# Substitutions in a minibinder against a putative NAD(P)H nitroreductase

A tyrosine projecting from a helix, with a proline close by on either side, was the most distinctive residue of the site on the target, a putative NAD(P)H nitroreductase. Another part of the site presented a pair of arginines. The starting design was a helical minibinder of 72 residues. All structures and outcomes described here were computed, and none reflects a laboratory measurement.

Target sequence: MEYTVTKSQLAKVIRERRAVKKGYNNKEVKKETILELLQDAIWAPNHGMRQPWRFIFVGQNKRPDFAKKVAATYPEERQKNREDYLNEPNAILVVVMEEAEIQKQWEENYGAVACMVQNFWLLAWEKQLGVVWKTNPHIYDPAVNDLLQLKENEKIIGFLHLGYFDEKPAVKERTPIEEKFSLF

Starting binder sequence: RVYYLSGYPEDSPEFNNLVEEVADMFVLEKDEARSIVKELKKEGKSLDELYYYLMKVYAGNVEAYYRFMKHR

The predicted pose of the binder on its target:
């Protein structure tokens, strides 16, 4: 933390970034802020310049209706739990990927989207905007694809739960890199 | 190819990580998720069978299960 010489600012942000899963405050997450972050985030590596991403922003005014509609795809006894969960963040950014018939291209597209999401996450962290990338069962449900009017060759990669936060999550250490590094 | 829950010793880091993943994905209390994983492990179930049960019971959607298990 008190690294003031030689350590790059980029490296500090990469190390400090955390998933923020709870403890969101009530500050509104505005679409203009998200668009500003996305403008930079999409400068991720993306093979073939396919740019295989698009986004659906669910702001605080529409989130309650969205949460209710997504929760309705669950069994009746689970719907309140799902609705409450989806109402925890101030806003949700749905990340959609263009799929590809060829497996290699599909993998390249997913890699591009993941790199873009990481860029977005780092940028959000610098603004103290909490992000977590969620892949709950509803992102695999065809009814949710229909709700969001996804095209046939599109996949929901995740819901990014968005909210400003007052307290940083606990740090989780990484395995020493020497354990996963070898020479040919 | 088939990962059995017997390969996750109770109280191991792998078992605890699986419980946390289940609790997180299905928004369950940690104790509830742990109980489910323990029961299916005791029954000799595979990881695939655990997710089938969870998707069927807690997500109510077998079609979503097949999409969840599909590579693409």
């Amino acid at each position: 933390m008190e690294y003031t010489v030689t350590k790059s600012q980029l490296a500090k942000v990469i190390r400090e970034r955390r998933a923020v899963k709870k403890g969101y405050n009530n500050k509104e997450v505005k679409k203009e802020t998200i668009l500003e972050l996305l403008q930079d985030a999409i400068w991720a590596p993306n093979h073939g310049m396919r740019q295989p991403w698009r986004f659906i922003f669910v702001g605080q005014n529409k989130r309650p209706d969205f949460a209710k509609k997504v929760a309705a795809t669950y069994p009746e006894e689970r719907q309140k739990n799902r609705e409450d969960y989806l109402n925890e963040p101030n806003a949700i950014l749905v990340v959609v990927m263009e799929e590809a018939e060829i497996q290699k291209q599909w993998e390249e597209n997913y890699g591009a989207v993941a790199c873009m999401v990481q860029n977005f996450w780092l940028l959000a962290w610098e603004k103290q905007l909490g992000v977590v990338w969620k892949t709950n069962p509803h992102i695999y449900d065809p009814a949710v694809n229909d709700l969001l009017q996804l095209k046939e060759n599109e996949k929901i990669i995740g819901f990014l739960h968005l909210g400003y936060f007052d307290e940083k999550p606990a740090v989780k250490e990484r395995t020493p890199i020497e354990e996963k590094f070898s020479l040919f | 190819r088939v990962y059995y829950l017997s390969g996750y010793p109770e109280d191991s880091p792998e078992f605890n990580n699986l419980v946390e993943e289940v609790a997180d994905m299905f928004v369950l209390e940690k104790d509830e998720a742990r109980s489910i994983v323990k029961e299916l492990k005791k029954e000799g179930k595979s990881l695939d069978e655990l997710y089938y049960y969870l998707m069927k019971v807690y997500a109510g959607n077998v079609e979503a299960y097949y999409r969840f298990m599909k590579h693409r």

In the starting model, binder residues 24 to 27, at the end of helix 1 and just beyond it, made backbone hydrogen bonds with target N136, R78, N81 and R82. Binder helix 3 lay against target Y74, R78 and P137, while helix 4 covered the tyrosine, Y140, and its neighbors D141 and P142. Every substitution was made in the binder, and each trial was built on and compared with the running best, initially the starting design.

Trial 1. D24L and M25V were made together in helix 1. Binder D24 had formed salt bridges with target K21 and K134, M25 had rested against target N136 and P137, and both had made backbone hydrogen bonds to N136. The variant was predicted to bind far worse and was dropped. It could not be placed reliably on the target, so its contacts were unknown. Loss of the charge facing the lysines may have contributed, as may valine's poor fit to helices, but the two effects could not be separated.

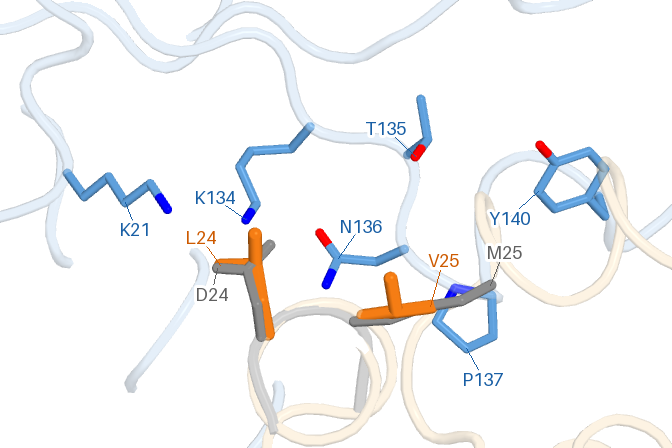
D24L and M25V overlaid on the earlier pose near target K21, K134, N136 and P137, with old side chains in gray, new ones in orange and target residues in blue. These views use one predicted model apiece and draw its polar contacts as dashes; the description keeps to bonds found in a majority of the models.

Trial 2. M25L was paired with A59W in helix 3. The methionine had touched target N136 and P137, and the alanine Y74 and P137. This pair underperformed in silico and was not kept. Binder L25 retained the backbone hydrogen bond to N136 but no longer lay against that residue. W59 kept the alanine's contacts, reached target H138, and hydrogen-bonded to D141 and the backbone of T73, while binder D24 lost its salt bridge with K21. The bulky indole may have shifted the binder, although the leucine could also have been responsible. Added contacts did not guarantee a better prediction.

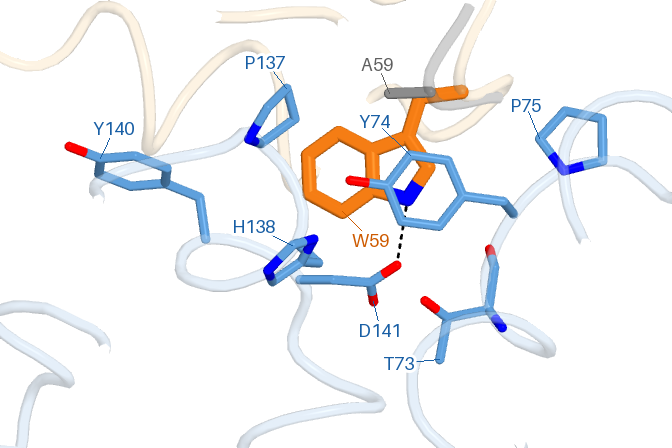
A59W beside target T73, Y74, P137, H138 and D141.

Trial 3. V27Y and H71S altered two loop positions. Binder V27 had sat against target R82 and Y85, with backbone hydrogen bonds to R78 and N81, and binder H71 had hydrogen-bonded to target Q103. By the model, the variant was much less likely to bind, and the running best stood. No dependable arrangement of the complex emerged. Tyrosine may have been too large for the valine's place, but a cost from H71S could not be excluded.

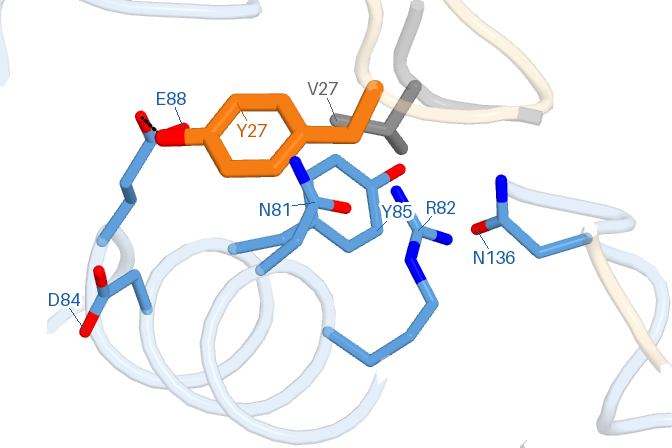
V27Y with target N81, R82, Y85 and N136.

Trial 4. R72F replaced the binder's last residue, which had leaned on target W106. Predicted affinity was essentially unchanged, and the substitution was not adopted. The phenylalanine found no lasting partner on the target, while binder M25 gained a backbone hydrogen bond to target R82. Chain ends are often mobile, so the original contact had probably contributed little.

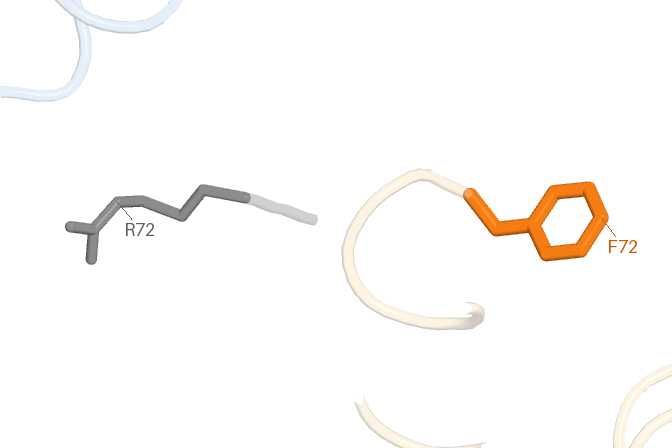
R72F, with the old binder overlaid on the new pose and no target residue near enough to be drawn.

Trial 5. F26L and F68I exchanged two aromatic side chains for aliphatic ones. Binder F26, in helix 1, had contacted target P137 and made backbone hydrogen bonds to R78 and R82. Binder F68, in helix 4, had lain against target Y140. The variant performed about as well in silico as the running best, which was retained. Both new residues preserved those contacts. Elsewhere, binder N61 settled against target D141, while the D24 salt bridge with K21 and the packing of M25 on N136 and A64 on D141 were lost. Smaller nonpolar side chains appeared adequate, at least in combination.

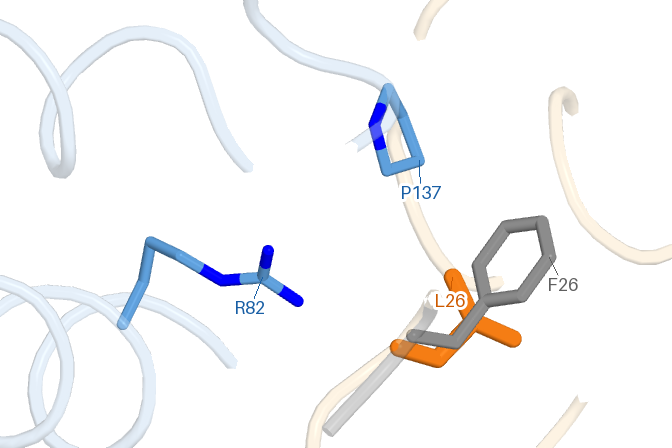
F26L next to target R82 and P137.

Trial 6. V27D put a carboxylate in the loop after helix 1, where valine had met target R82 and Y85. The substitution was predicted to diminish binding and was discarded. The aspartate formed a salt bridge with R82 but gave up the Y85 contact and the backbone hydrogen bonds to target R78 and N81. Neighboring binder F26 also lost its backbone bond to R82. The new charge pair apparently did not make up for a less well seated loop.

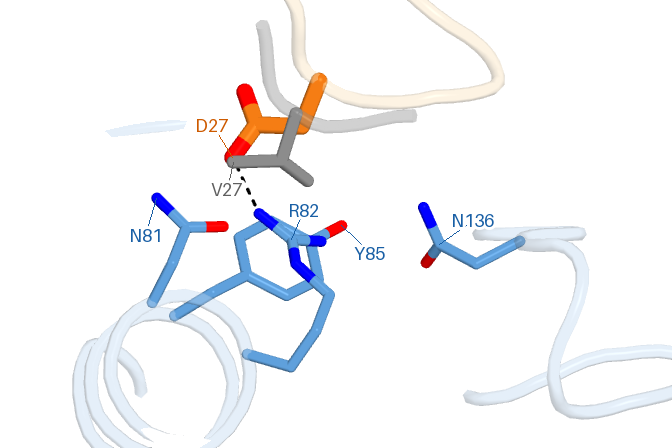
V27D among target N81, R82, Y85 and N136.

Trial 7. F68N placed a small polar residue in helix 4, where the phenyl ring had touched target Y140. The model found binding about equally likely, so F68 stayed. The asparagine still contacted Y140 and added a hydrogen bond to its backbone, and binder M69 also reached that tyrosine. However, binder D24, E63 and A64 lost their respective contacts with target K21, P142 and D141. Gains and losses may have cancelled. Together with trial 5, this suggested that position 68 did not require a ring.

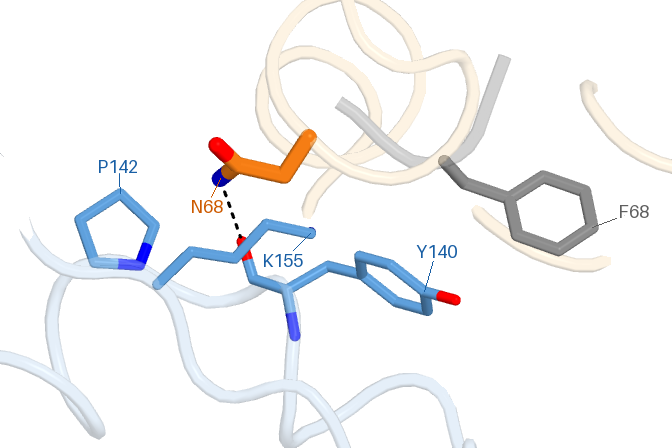
F68N near target Y140, P142 and K155, with the old binder overlaid on the new pose.

Trial 8. Y58I changed a helix 3 residue that had rested against target R78. The variant was predicted to bind better and became the running best. Isoleucine maintained the contact, and R78 now formed a salt bridge with E32 in binder helix 2. Binder F26 lost its backbone hydrogen bond to R78, and A64 its contact with target D141. A plausible explanation was that the smaller side chain left the arginine room to reach the glutamate while still supporting its aliphatic portion.

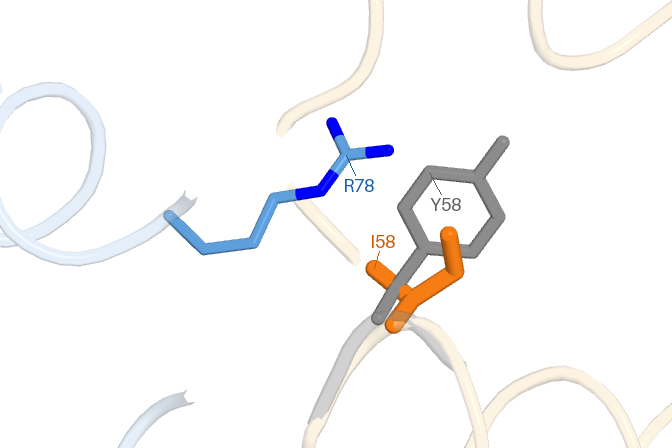
Y58I alongside target R78.

Trial 9. E32T and A64I were tried together. Binder E32 had supplied the salt bridge to target R78, and A64, in helix 4, had touched target Y140. Predicted affinity was lower, and neither substitution was carried forward. The threonine made no persistent contact with the target, whereas the isoleucine met P137, Y140 and D141. The missing salt bridge, crowding at position 64, or both could have accounted for the decline.

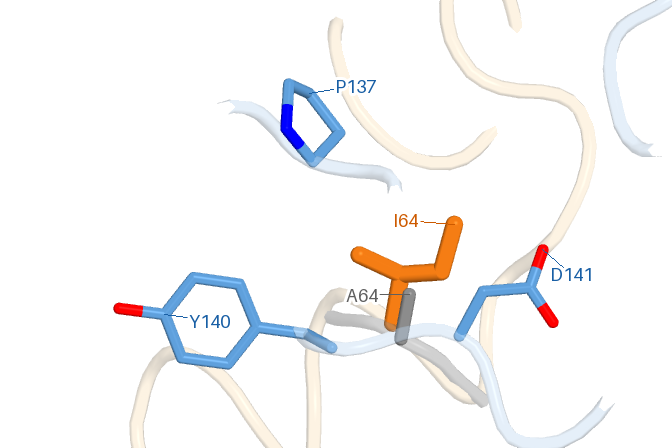
A64I facing target P137, Y140 and D141.

Trial 10. R67N shortened a helix 4 side chain that had extended across target Y140 and P142. The resulting design outperformed the running best in silico and replaced it. The asparagine no longer reached P142, but it stayed against Y140 and hydrogen-bonded to that residue's backbone. A short amide has less flexibility to lose than arginine, which may have made this bond favorable. Unlike the similar bond from position 68 in trial 7, it came without losses elsewhere in the binder.

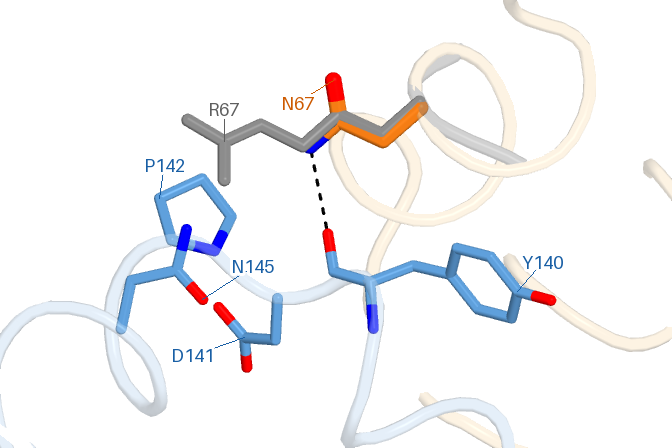
R67N with target Y140, D141, P142 and N145.

Trial 11. F26Y added a hydroxyl to the helix 1 residue that had contacted target P137 and made a backbone hydrogen bond to R82. By the model, this variant was less likely to bind, and phenylalanine was retained. Tyrosine made the same contacts, so these did not explain the result. One possibility was that the hydroxyl was partly buried without a partner, a cost that the leucine of trial 5 would not have paid.

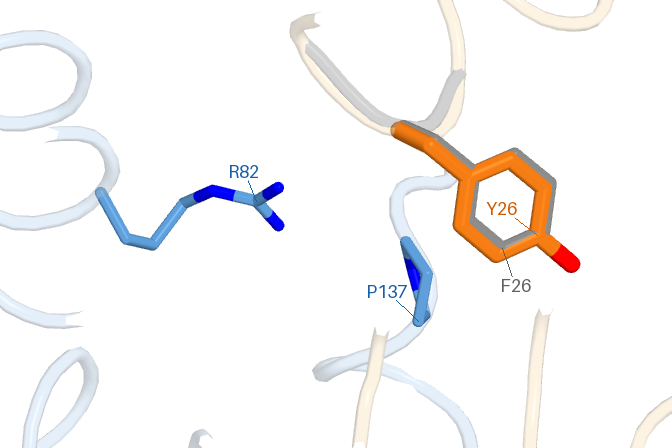
F26Y beside target R82 and P137.

Trial 12. N67W introduced a large aromatic residue where asparagine had touched target Y140 and bonded to its backbone. The design was predicted to bind worse, leaving N67 in place. Tryptophan still lay against Y140 but made no hydrogen bond. Since arginine had also lacked that bond, the comparison suggested that it mattered more at this position than side-chain size.

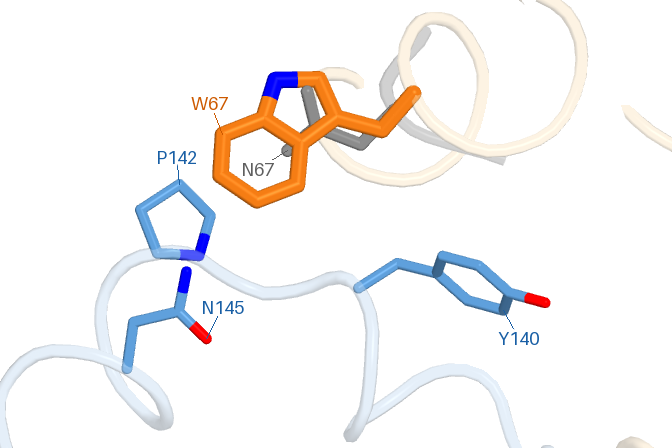
N67W near target Y140, P142 and N145.

Trial 13. G60S and N61H modified the loop between helices 3 and 4. Binder G60 had only grazed target P75, while N61 had sat against target D141 and hydrogen-bonded to it. Predicted affinity was far lower, and the pair was rejected. Serine remained at the fringe of P75 and histidine had no stable target contact, although binder A64 regained its contact with D141. Loss of the hydrogen bond was a likely contributor. The turn may also have depended on glycine's backbone freedom, and neither substitution was tested alone.

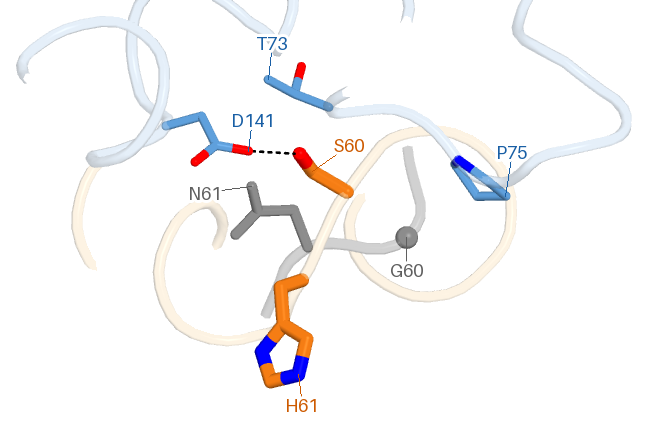
G60S and N61H with target T73, P75 and D141.

Trial 14. E29S was combined with M55F. Binder E29, in the loop after helix 1, had made no consistent contact with the target, and M55, in helix 3, had touched target P137. The pair was predicted to boost binding, and both substitutions entered the running best. Serine likewise had no regular partner, while phenylalanine spanned target P137 and Y140, and binder M25 withdrew from P137. Aromatic rings sit well against proline and tyrosine, which offered one explanation, but an indirect effect of E29S on the loop or on overall charge remained possible.

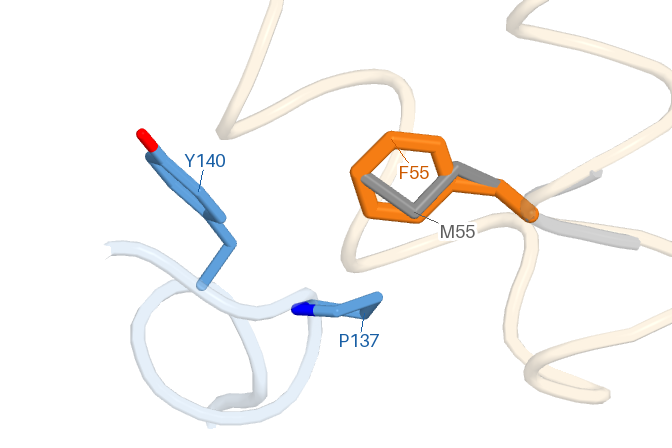
M55F next to target P137 and Y140.

Trial 15. F26R and A64G changed helices 1 and 4. The phenylalanine had rested on target P137, with a backbone hydrogen bond to R82, and the alanine had contacted target Y140 and D141. The variant underperformed by a wide margin in silico and was set aside. The model gave it no trustworthy position on the target. Arginine would have brought positive charge close to target R78 and R82, and glycine could have loosened helix 4, so either substitution might have been at fault.

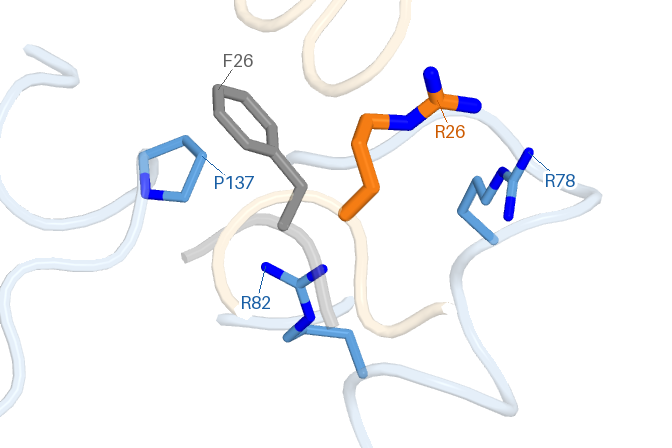
F26R overlaid on the earlier pose near target R78, R82 and P137.

The best design overall came from trial 14 and carried E29S, M55F, Y58I and R67N. It was predicted to bind far better than the starting design, and its interface was modelled with confidence.

Final binder sequence: RVYYLSGYPEDSPEFNNLVEEVADMFVLSKDEARSIVKELKKEGKSLDELYYYLFKVIAGNVEAYYNFMKHR

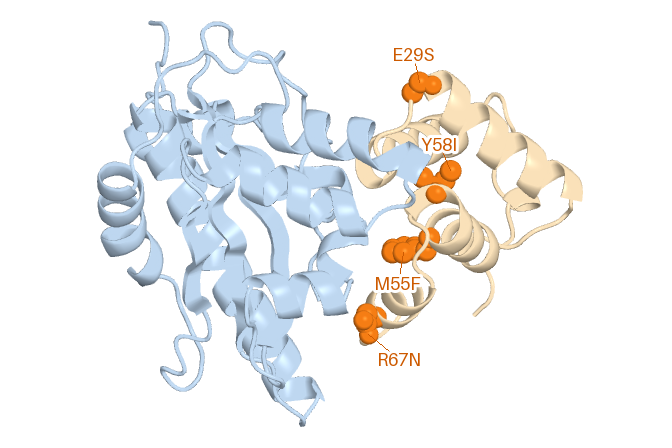
The final complex, with the target in pale blue, the binder in pale orange and the side chains of E29S, M55F, Y58I and R67N as orange spheres.

Taken together, the predictions favored nonpolar cover over target P137 and Y140, supplied by binder F26, F55, A59, A64 and F68. At the edge of this patch they favored short amides, with N67 bonding to the backbone of target Y140 and N61 to D141. Target R78 was best served by a compact hydrophobic residue at binder position 58, with an acidic partner at 32. The best design also kept binder D24 paired with target K134, backbone hydrogen bonds from residues 25 to 27, and a small nonpolar side chain at 27 against target R82 and Y85. Binder positions 68 and 72 tolerated the changes tried, and the salt bridge to target K21 appeared dispensable.

Single substitutions argued against tyrosine at binder position 26, aspartate at 27 and tryptophan at 67. The predictions also disfavored removing the acids at 24 and 32, adding bulk at 27 or 59, placing arginine at 26, and replacing M25, G60, N61 or A64, although each of these cautions rested on paired substitutions.